Editing a minibinder against a Micrococcales kinase

The target was a kinase from Micrococcales.

Target sequence: MSRDQVVLVCGVAGAGKSTLARELESDGYVLLSFDQTAWEAGHREHPVPPHVADEVHARLTGRLLSLVADGRDVVVDTSFWSRASRDRYRTVLAPTGVVPVVWFLDVARDVVLARLARRRGAGPDDVLVPPDLAERYLDGFERPTAEEGPVRVLTGG

Starting binder: LDPSLPRPVRRAARHLIAAIVYGQAASRSGGNSPLSMSEASEFIDYEARELLREIRRARRRGRR

This is the structural model for those sequences.
Amino acid sequence: MSRDQVVLVCGVAGAGKSTLARELESDGYVLLSFDQTAWEAGHREHPVPPHVADEVHARLTGRLLSLVADGRDVVVDTSFWSRASRDRYRTVLAPTGVVPVVWFLDVARDVVLARLARRRGAGPDDVLVPPDLAERYLDGFERPTAEEGPVRVLTGG
Amino acid sequence: LDPSLPRPVRRAARHLIAAIVYGQAASRSGGNSPLSMSEASEFIDYEARELLREIRRARRRGRR
């Protein structure tokens, strides 16, 4: 089997999605990033309103379709936190006949919580995720399943 | 928050507020946030839907 043409990187915050996406980019994948696309469209603020999020996804999916038509391998780096967010990209790609594969970085809950609690840069302006907020974020994450579509589970080891 | 609101509604509202406040603070930290723009956006949307669910449940119980 040839390598996956379209990869959706999936995992909770702190699981290593951006690192994986950059590794795929170094292997010849074109990287499509939600945050970079939002930046290029002039959006700097957080939270991103729903109409802005829709605009960014429209740009991402338009670029994705063009790249697929050109025969390029693509990795998409957005949240993919919910099944609906993954299904959006499956629906967009369905007319092309390309089935995306979700690469799920499955990191243990306690490892993720420790990573979210770590200070970065040790500066006074660093923002840490409050523990109760981190717990709620992890509780709401919708794990991908083989029932929804092709999934490759990566455990880090 | 209004203390006359049912406790589940008040709790869900606090969760949503915390997610929004964190997202805004993380955005101002120069891009080193543990949550990306897309992750924070989806999380805030989730908390908003949970608040709406609790409001609907409270209305079905007949709470004034």

All structures and outcomes here are model predictions, so experiments might show something different.

The first step combined A26S, M37K and S38Y. In binder helix 1, Ala26 grazed target Val127. In helix 2, Met37 lay against the target's Phe34, Asp35, Ala38, His46 and Val48, and Ser38 hydrogen-bonded to Asp35 and Ser79. With these edits installed, predicted binding was about the same. Ser26 still grazed Val127, Lys37 kept only His46, and Tyr38 rested on Phe34 and Thr78. New contacts elsewhere may have offset the losses. The starting binder remained the best design so far.

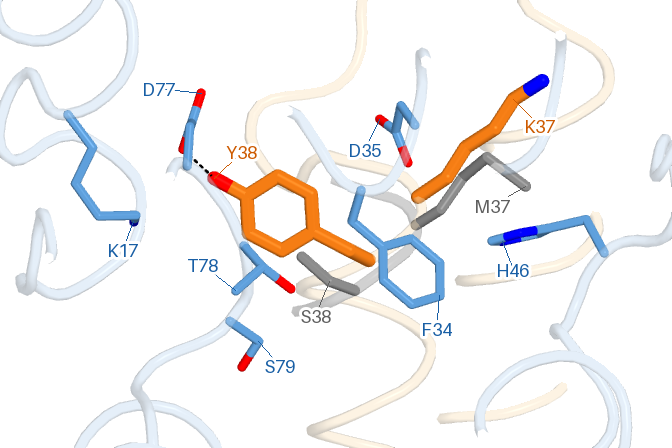
S38Y and M37K near target Phe34, His46 and Thr78, with old side chains gray, new ones orange and target residues blue. Here and below, any dashes link polar atoms that lie close in one sampled model; the text counts only contacts that most of the models share.

Next came Q24T, L35S and F43L. Binder Gln24 skimmed target His46 and Pro47, loop residue Leu35 touched Ala13 and Tyr137, and Phe43 in helix 2 met Trp81, Leu133, Arg136 and Tyr137. Binding was expected to decrease, and the edits were dropped. The variant could not be placed reliably on the target, so lost hydrophobic contact is only a guess at the cause.

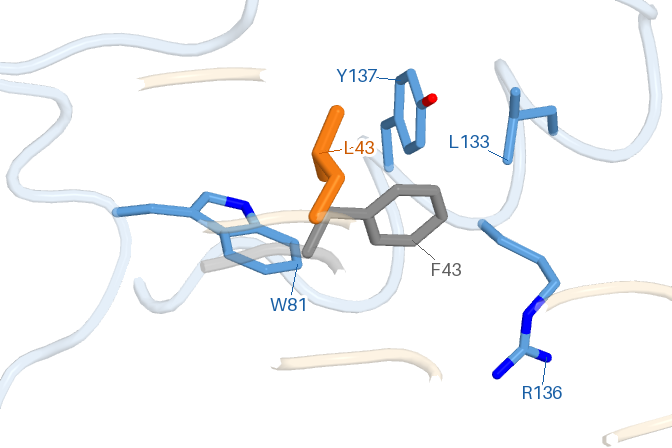
F43L beside target Trp81, Leu133, Arg136 and Tyr137.

Step three tried H15Y, M37E and Y46F. Binder His15, in helix 1, hydrogen-bonded to target Arg136, Met37 lay by Asp35 and His46, and Tyr46 in helix 2 touched Trp81 and Gly140. Predicted affinity was seemingly unchanged, so nothing was kept. Tyr15 touched Arg136 without the bond, and Glu37 retained Asp35 and His46. Phe46 made the same contacts as tyrosine, suggesting the ring mattered more than the hydroxyl.

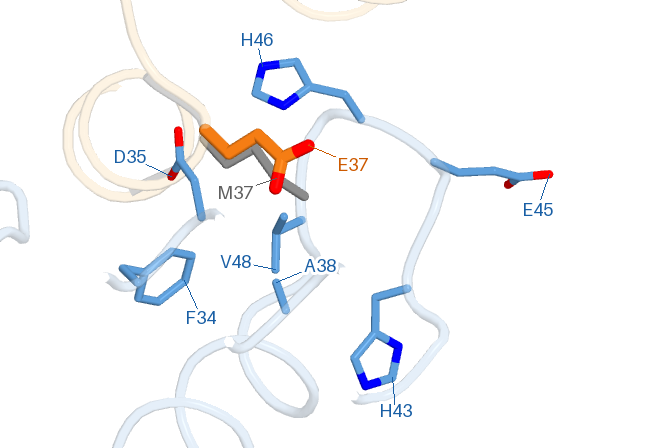
M37E near target Asp35 and His46.

The fourth step made S27A, M37I and F43L. Binder Ser27 in helix 1 and Met37 both touched target His46, while Phe43 reached from Trp81 to Tyr137. The computed verdict was an equivalent binder, and the edits were left behind. Ala27 and Ile37 still met His46, and Leu43 retained Leu133 and Tyr137. Leucine was thus tolerated here, which casts suspicion on Q24T, L35S or the combination in step two.

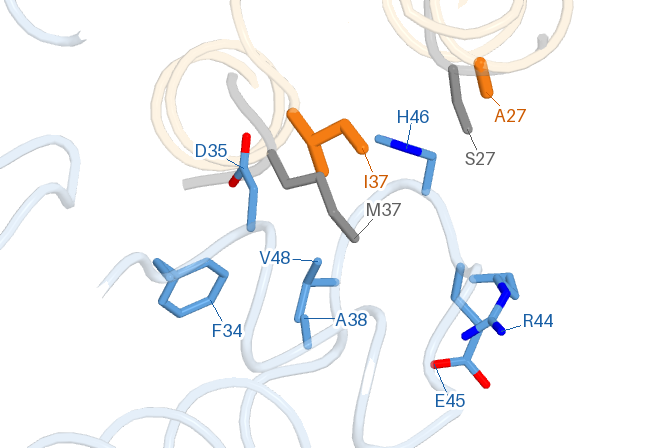
M37I and S27A near target Asp35 and His46.

R63G changed a residue in the binder's tail that had no lasting target contact. The prediction was no gain, no loss, and it was not kept. Glycine made no stable contact either, consistent with a position outside the interface.

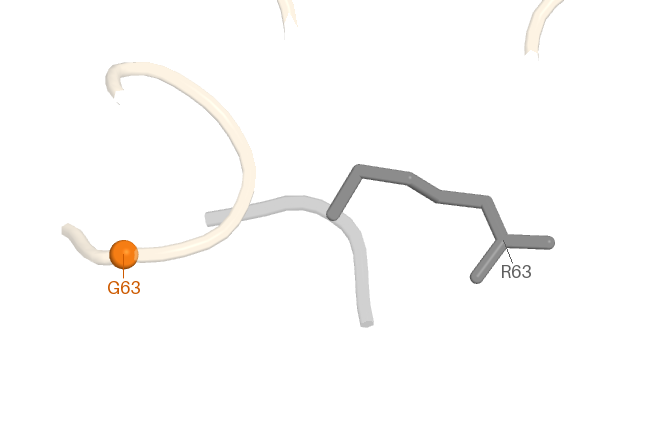
R63G, with the old binder laid onto the new pose and no target residue close enough to draw.

Step six joined Y22I, G23A and P34S. In binder helix 1, Tyr22 covered target Val127 through Pro130 plus Leu133, and the Gly23 backbone hydrogen-bonded to His46. Loop residue Pro34 touched Val129. With these installed, the modelled binder proved about equal, so the best design so far stood. Ile22 covered less and Ser34 lost its contact, while Ala23 kept the bond and reached Pro47, perhaps compensating.

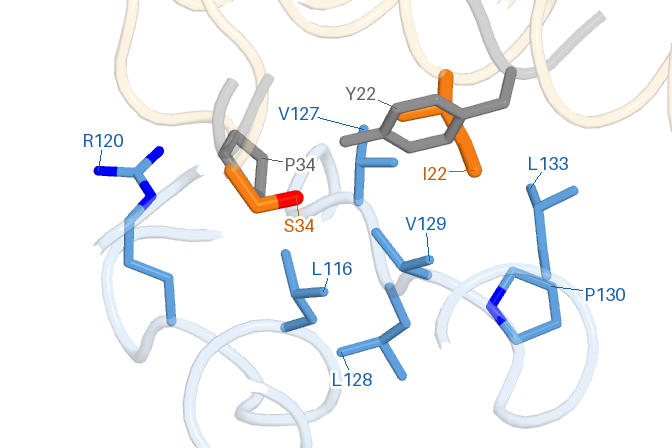
Y22I and P34S near target Val127, Val129 and Pro130.

Y22L replaced that same broadly contacting binder tyrosine on its own. Binding was expected to increase, and this became the best design so far. Leu22 touched only target Val129 and Leu133, but binder Ala18 now reached Leu133 and Pro34 reached Val127. Leucine may have let its neighbors settle closer to this hydrophobic patch.

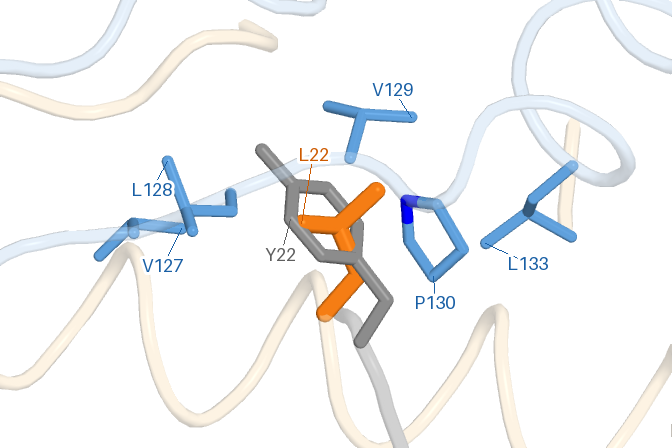
Y22L beside target Val127 through Pro130 and Leu133.

The eighth step paired G23N with F43M. Binder Gly23 had its backbone bond to target His46, and Phe43 touched Trp81, Leu133 and Tyr137. Predicted affinity came out lower, and both were discarded. Asn23 touched His46 without the bond, and Met43 lost Trp81. Other variants tolerated similar losses, so the contacts do not single out a cause.

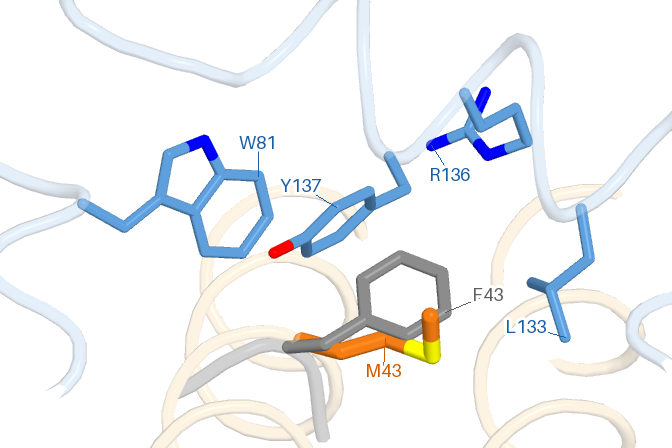
F43M among target Trp81, Leu133, Arg136 and Tyr137.

E47K reversed the charge of binder Glu47, in helix 2, which formed a salt bridge with target Arg136. The computed verdict was an impaired binder, so glutamate stayed. Lys47 hardly reached Arg136, and binder His15 lost its hydrogen bond to that arginine too. Replacing an attraction with like charges probably unsettled both interactions.

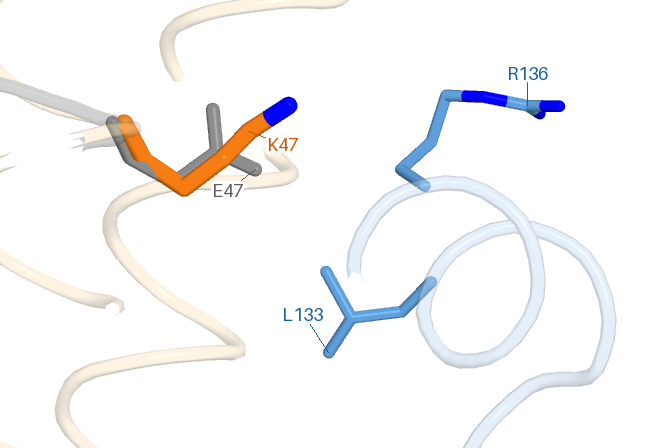
E47K near target Leu133 and Arg136.

Step ten made S29M and E42V. Binder Ser29, in helix 1, brushed target Asp125 and Val127. Glu42, in helix 2, hydrogen-bonded to Ser79, Ser82 and the backbone of Phe80 and Trp81. This pair was one to drop, with weaker predicted binding. Met29 settled against Val127, while Val42 kept only a nonpolar contact with Trp81. Valine cannot replace a carboxylate's hydrogen bonds, making it the likelier culprit, though it was not tested alone.

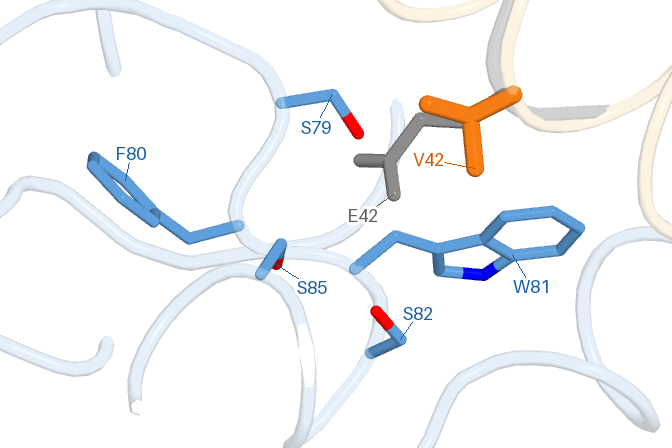
E42V beside target Ser79, Trp81 and Ser82.

Then came G23A, A40L and R64S. Binder Gly23 bonded to target His46, Ala40 in helix 2 only grazed it, and terminal Arg64 had no stable contact. With these installed, the binder was predicted to be superior, and all were carried forward. Ala23 traded the bond for contact with His46 and Pro47, Leu40 leaned on His46, and Ser64 stayed free. Fuller packing around this target loop may have helped, but no edit was isolated.

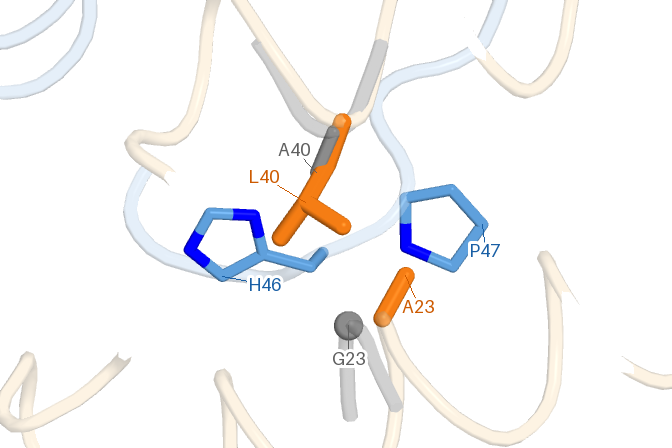
G23A and A40L beside target His46 and Pro47.

Step twelve combined L22Y and Y46W. Binder Leu22 touched target Val129 and Leu133, and Tyr46 touched Trp81 and Gly140. Binding was expected to increase, giving a new best design so far. Tyr22 regained its broad coverage and hydrogen-bonded to the Val127 backbone, while the larger Trp46 ring added Arg136 and Asp139. Since leucine had earlier beaten tyrosine at 22, tryptophan is a tempting explanation, but the surroundings had also changed.

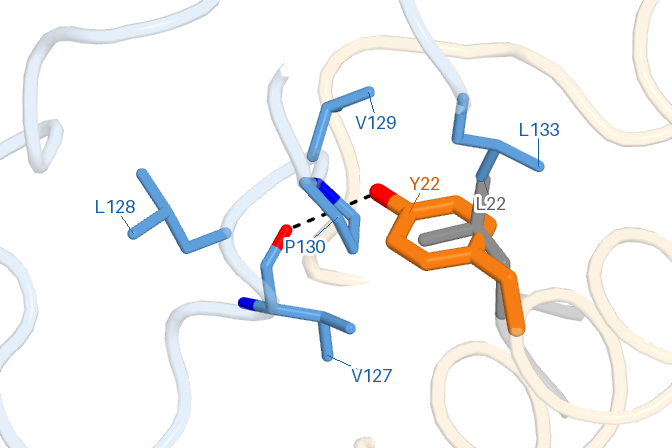
L22Y against target Val127 through Pro130 and Leu133.

M37L, E39D and S41P all fell in binder helix 2. Met37 touched target Phe34, Arg44, His46 and Val48. Glu39 formed a salt bridge with Lys17 and hydrogen bonds to Ala13 and Tyr137, and Ser41 skimmed Val48 and Ala53. Predicted affinity was higher, and the trio joined the best design so far. Leu37 kept only His46, and Pro41 met Pro47. Asp39 gave up Lys17 but bonded to Ser79 and Tyr137 and touched Trp81. Binder Ser27 also gained a bond to the His46 backbone, so the benefit may have been shared.

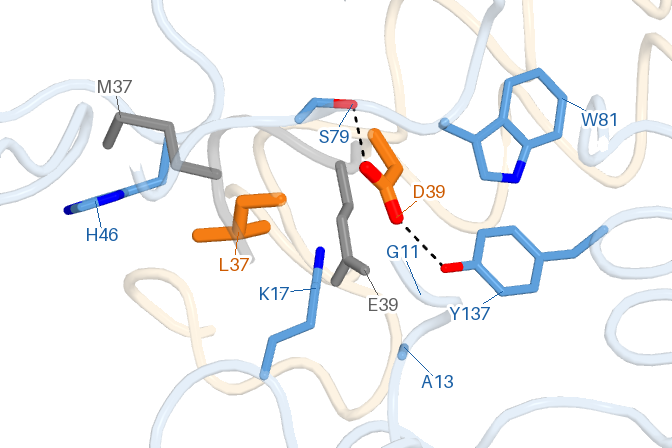
E39D and M37L near target Lys17, His46, Ser79, Trp81 and Tyr137.

G62R altered the far end of binder helix 2, where Gly62 had no persistent target contact. The computed verdict was an equivalent binder, and glycine stayed. Arginine found no partner either, presumably being too distant.

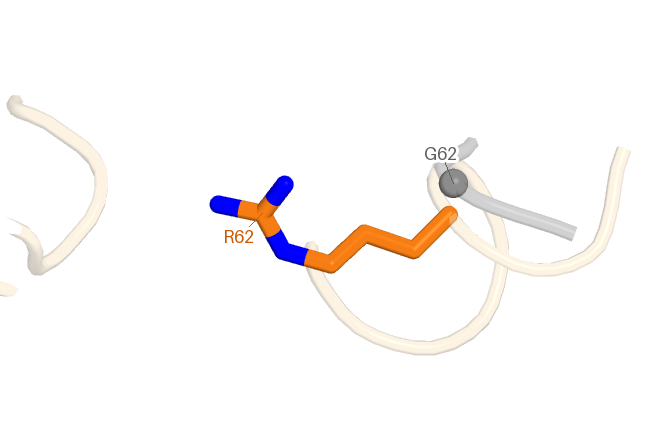
G62R, with no target residue close enough to draw.

D39E lengthened binder Asp39, which bonded to target Ser79 and Tyr137 and touched Trp81. The variant was predicted to bind worse and was dropped. Glu39 recovered the Lys17 salt bridge but lost the Ser79 bond and Trp81 contact, and binder Leu35 left Leu116. This single edit suggests that the shorter acid's fit outweighed the salt bridge in this design.

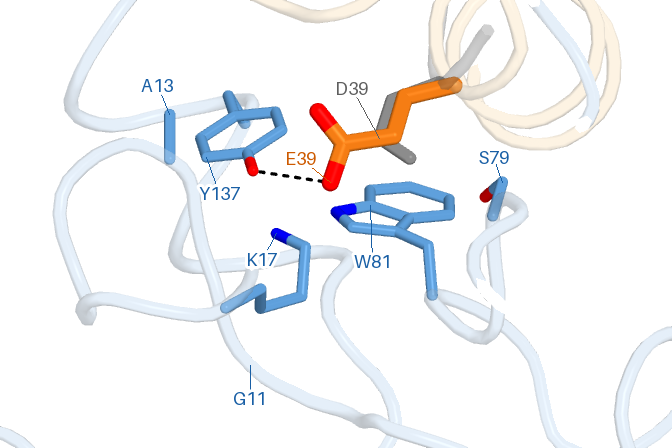
D39E among target Lys17, Ser79, Trp81 and Tyr137.

Step sixteen made H15W, S33K and D39N. Binder His15 bonded to target Arg136, loop residue Ser33 had no regular contact, and Asp39 bonded to Ser79 and Tyr137. With these installed, the binder was predicted to be far inferior, and they were rejected. Trp15 lay against Asp132, Leu133 and Arg136 without the bond, Lys33 found no partner, and Asn39 kept its bonds but lost Trp81. Removing a negative charge and adding a positive one may have hurt near target Lys17, though the effects cannot be separated.

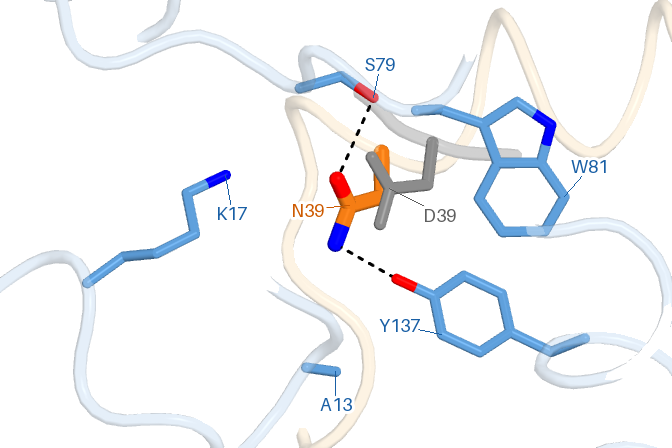
D39N near target Lys17, Ser79, Trp81 and Tyr137.

The overall best came from step thirteen. It carried G23A, M37L, E39D, A40L, S41P, Y46W and R64S, had a confidently modelled interface, and was predicted to bind far better than the start.

Final binder: LDPSLPRPVRRAARHLIAAIVYAQAASRSGGNSPLSLSDLPEFIDWEARELLREIRRARRRGRS

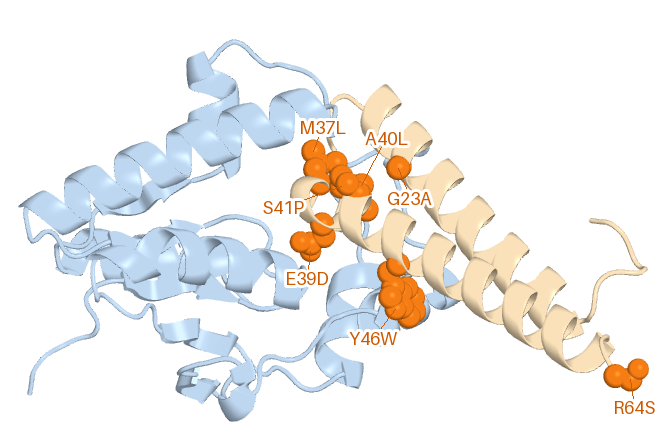
The final complex, with the target pale blue, the binder pale orange and side chains that differ from the start as orange spheres.

For this target, the predictions favor acids at three binder positions: a short Asp39 bonding to target Ser79 and Tyr137, Glu42 bonding to Ser79 and Ser82, and Glu47 pairing with Arg136, helped by binder His15. They also favor hydrophobic cover, with binder Phe43 and Trp46 around target Trp81 and Arg136, Leu35 near Tyr137, and leucine or tyrosine at 22 against Val129 and Leu133. Around target His46 and Pro47, the favored designs carried Ala23, Leu40 and Pro41, while binder position 37 was permissive and the tail mattered little. The predictions argue against a positive charge at 47 or a longer acid at 39 and, less certainly, against removing the carboxylate at 39 or 42.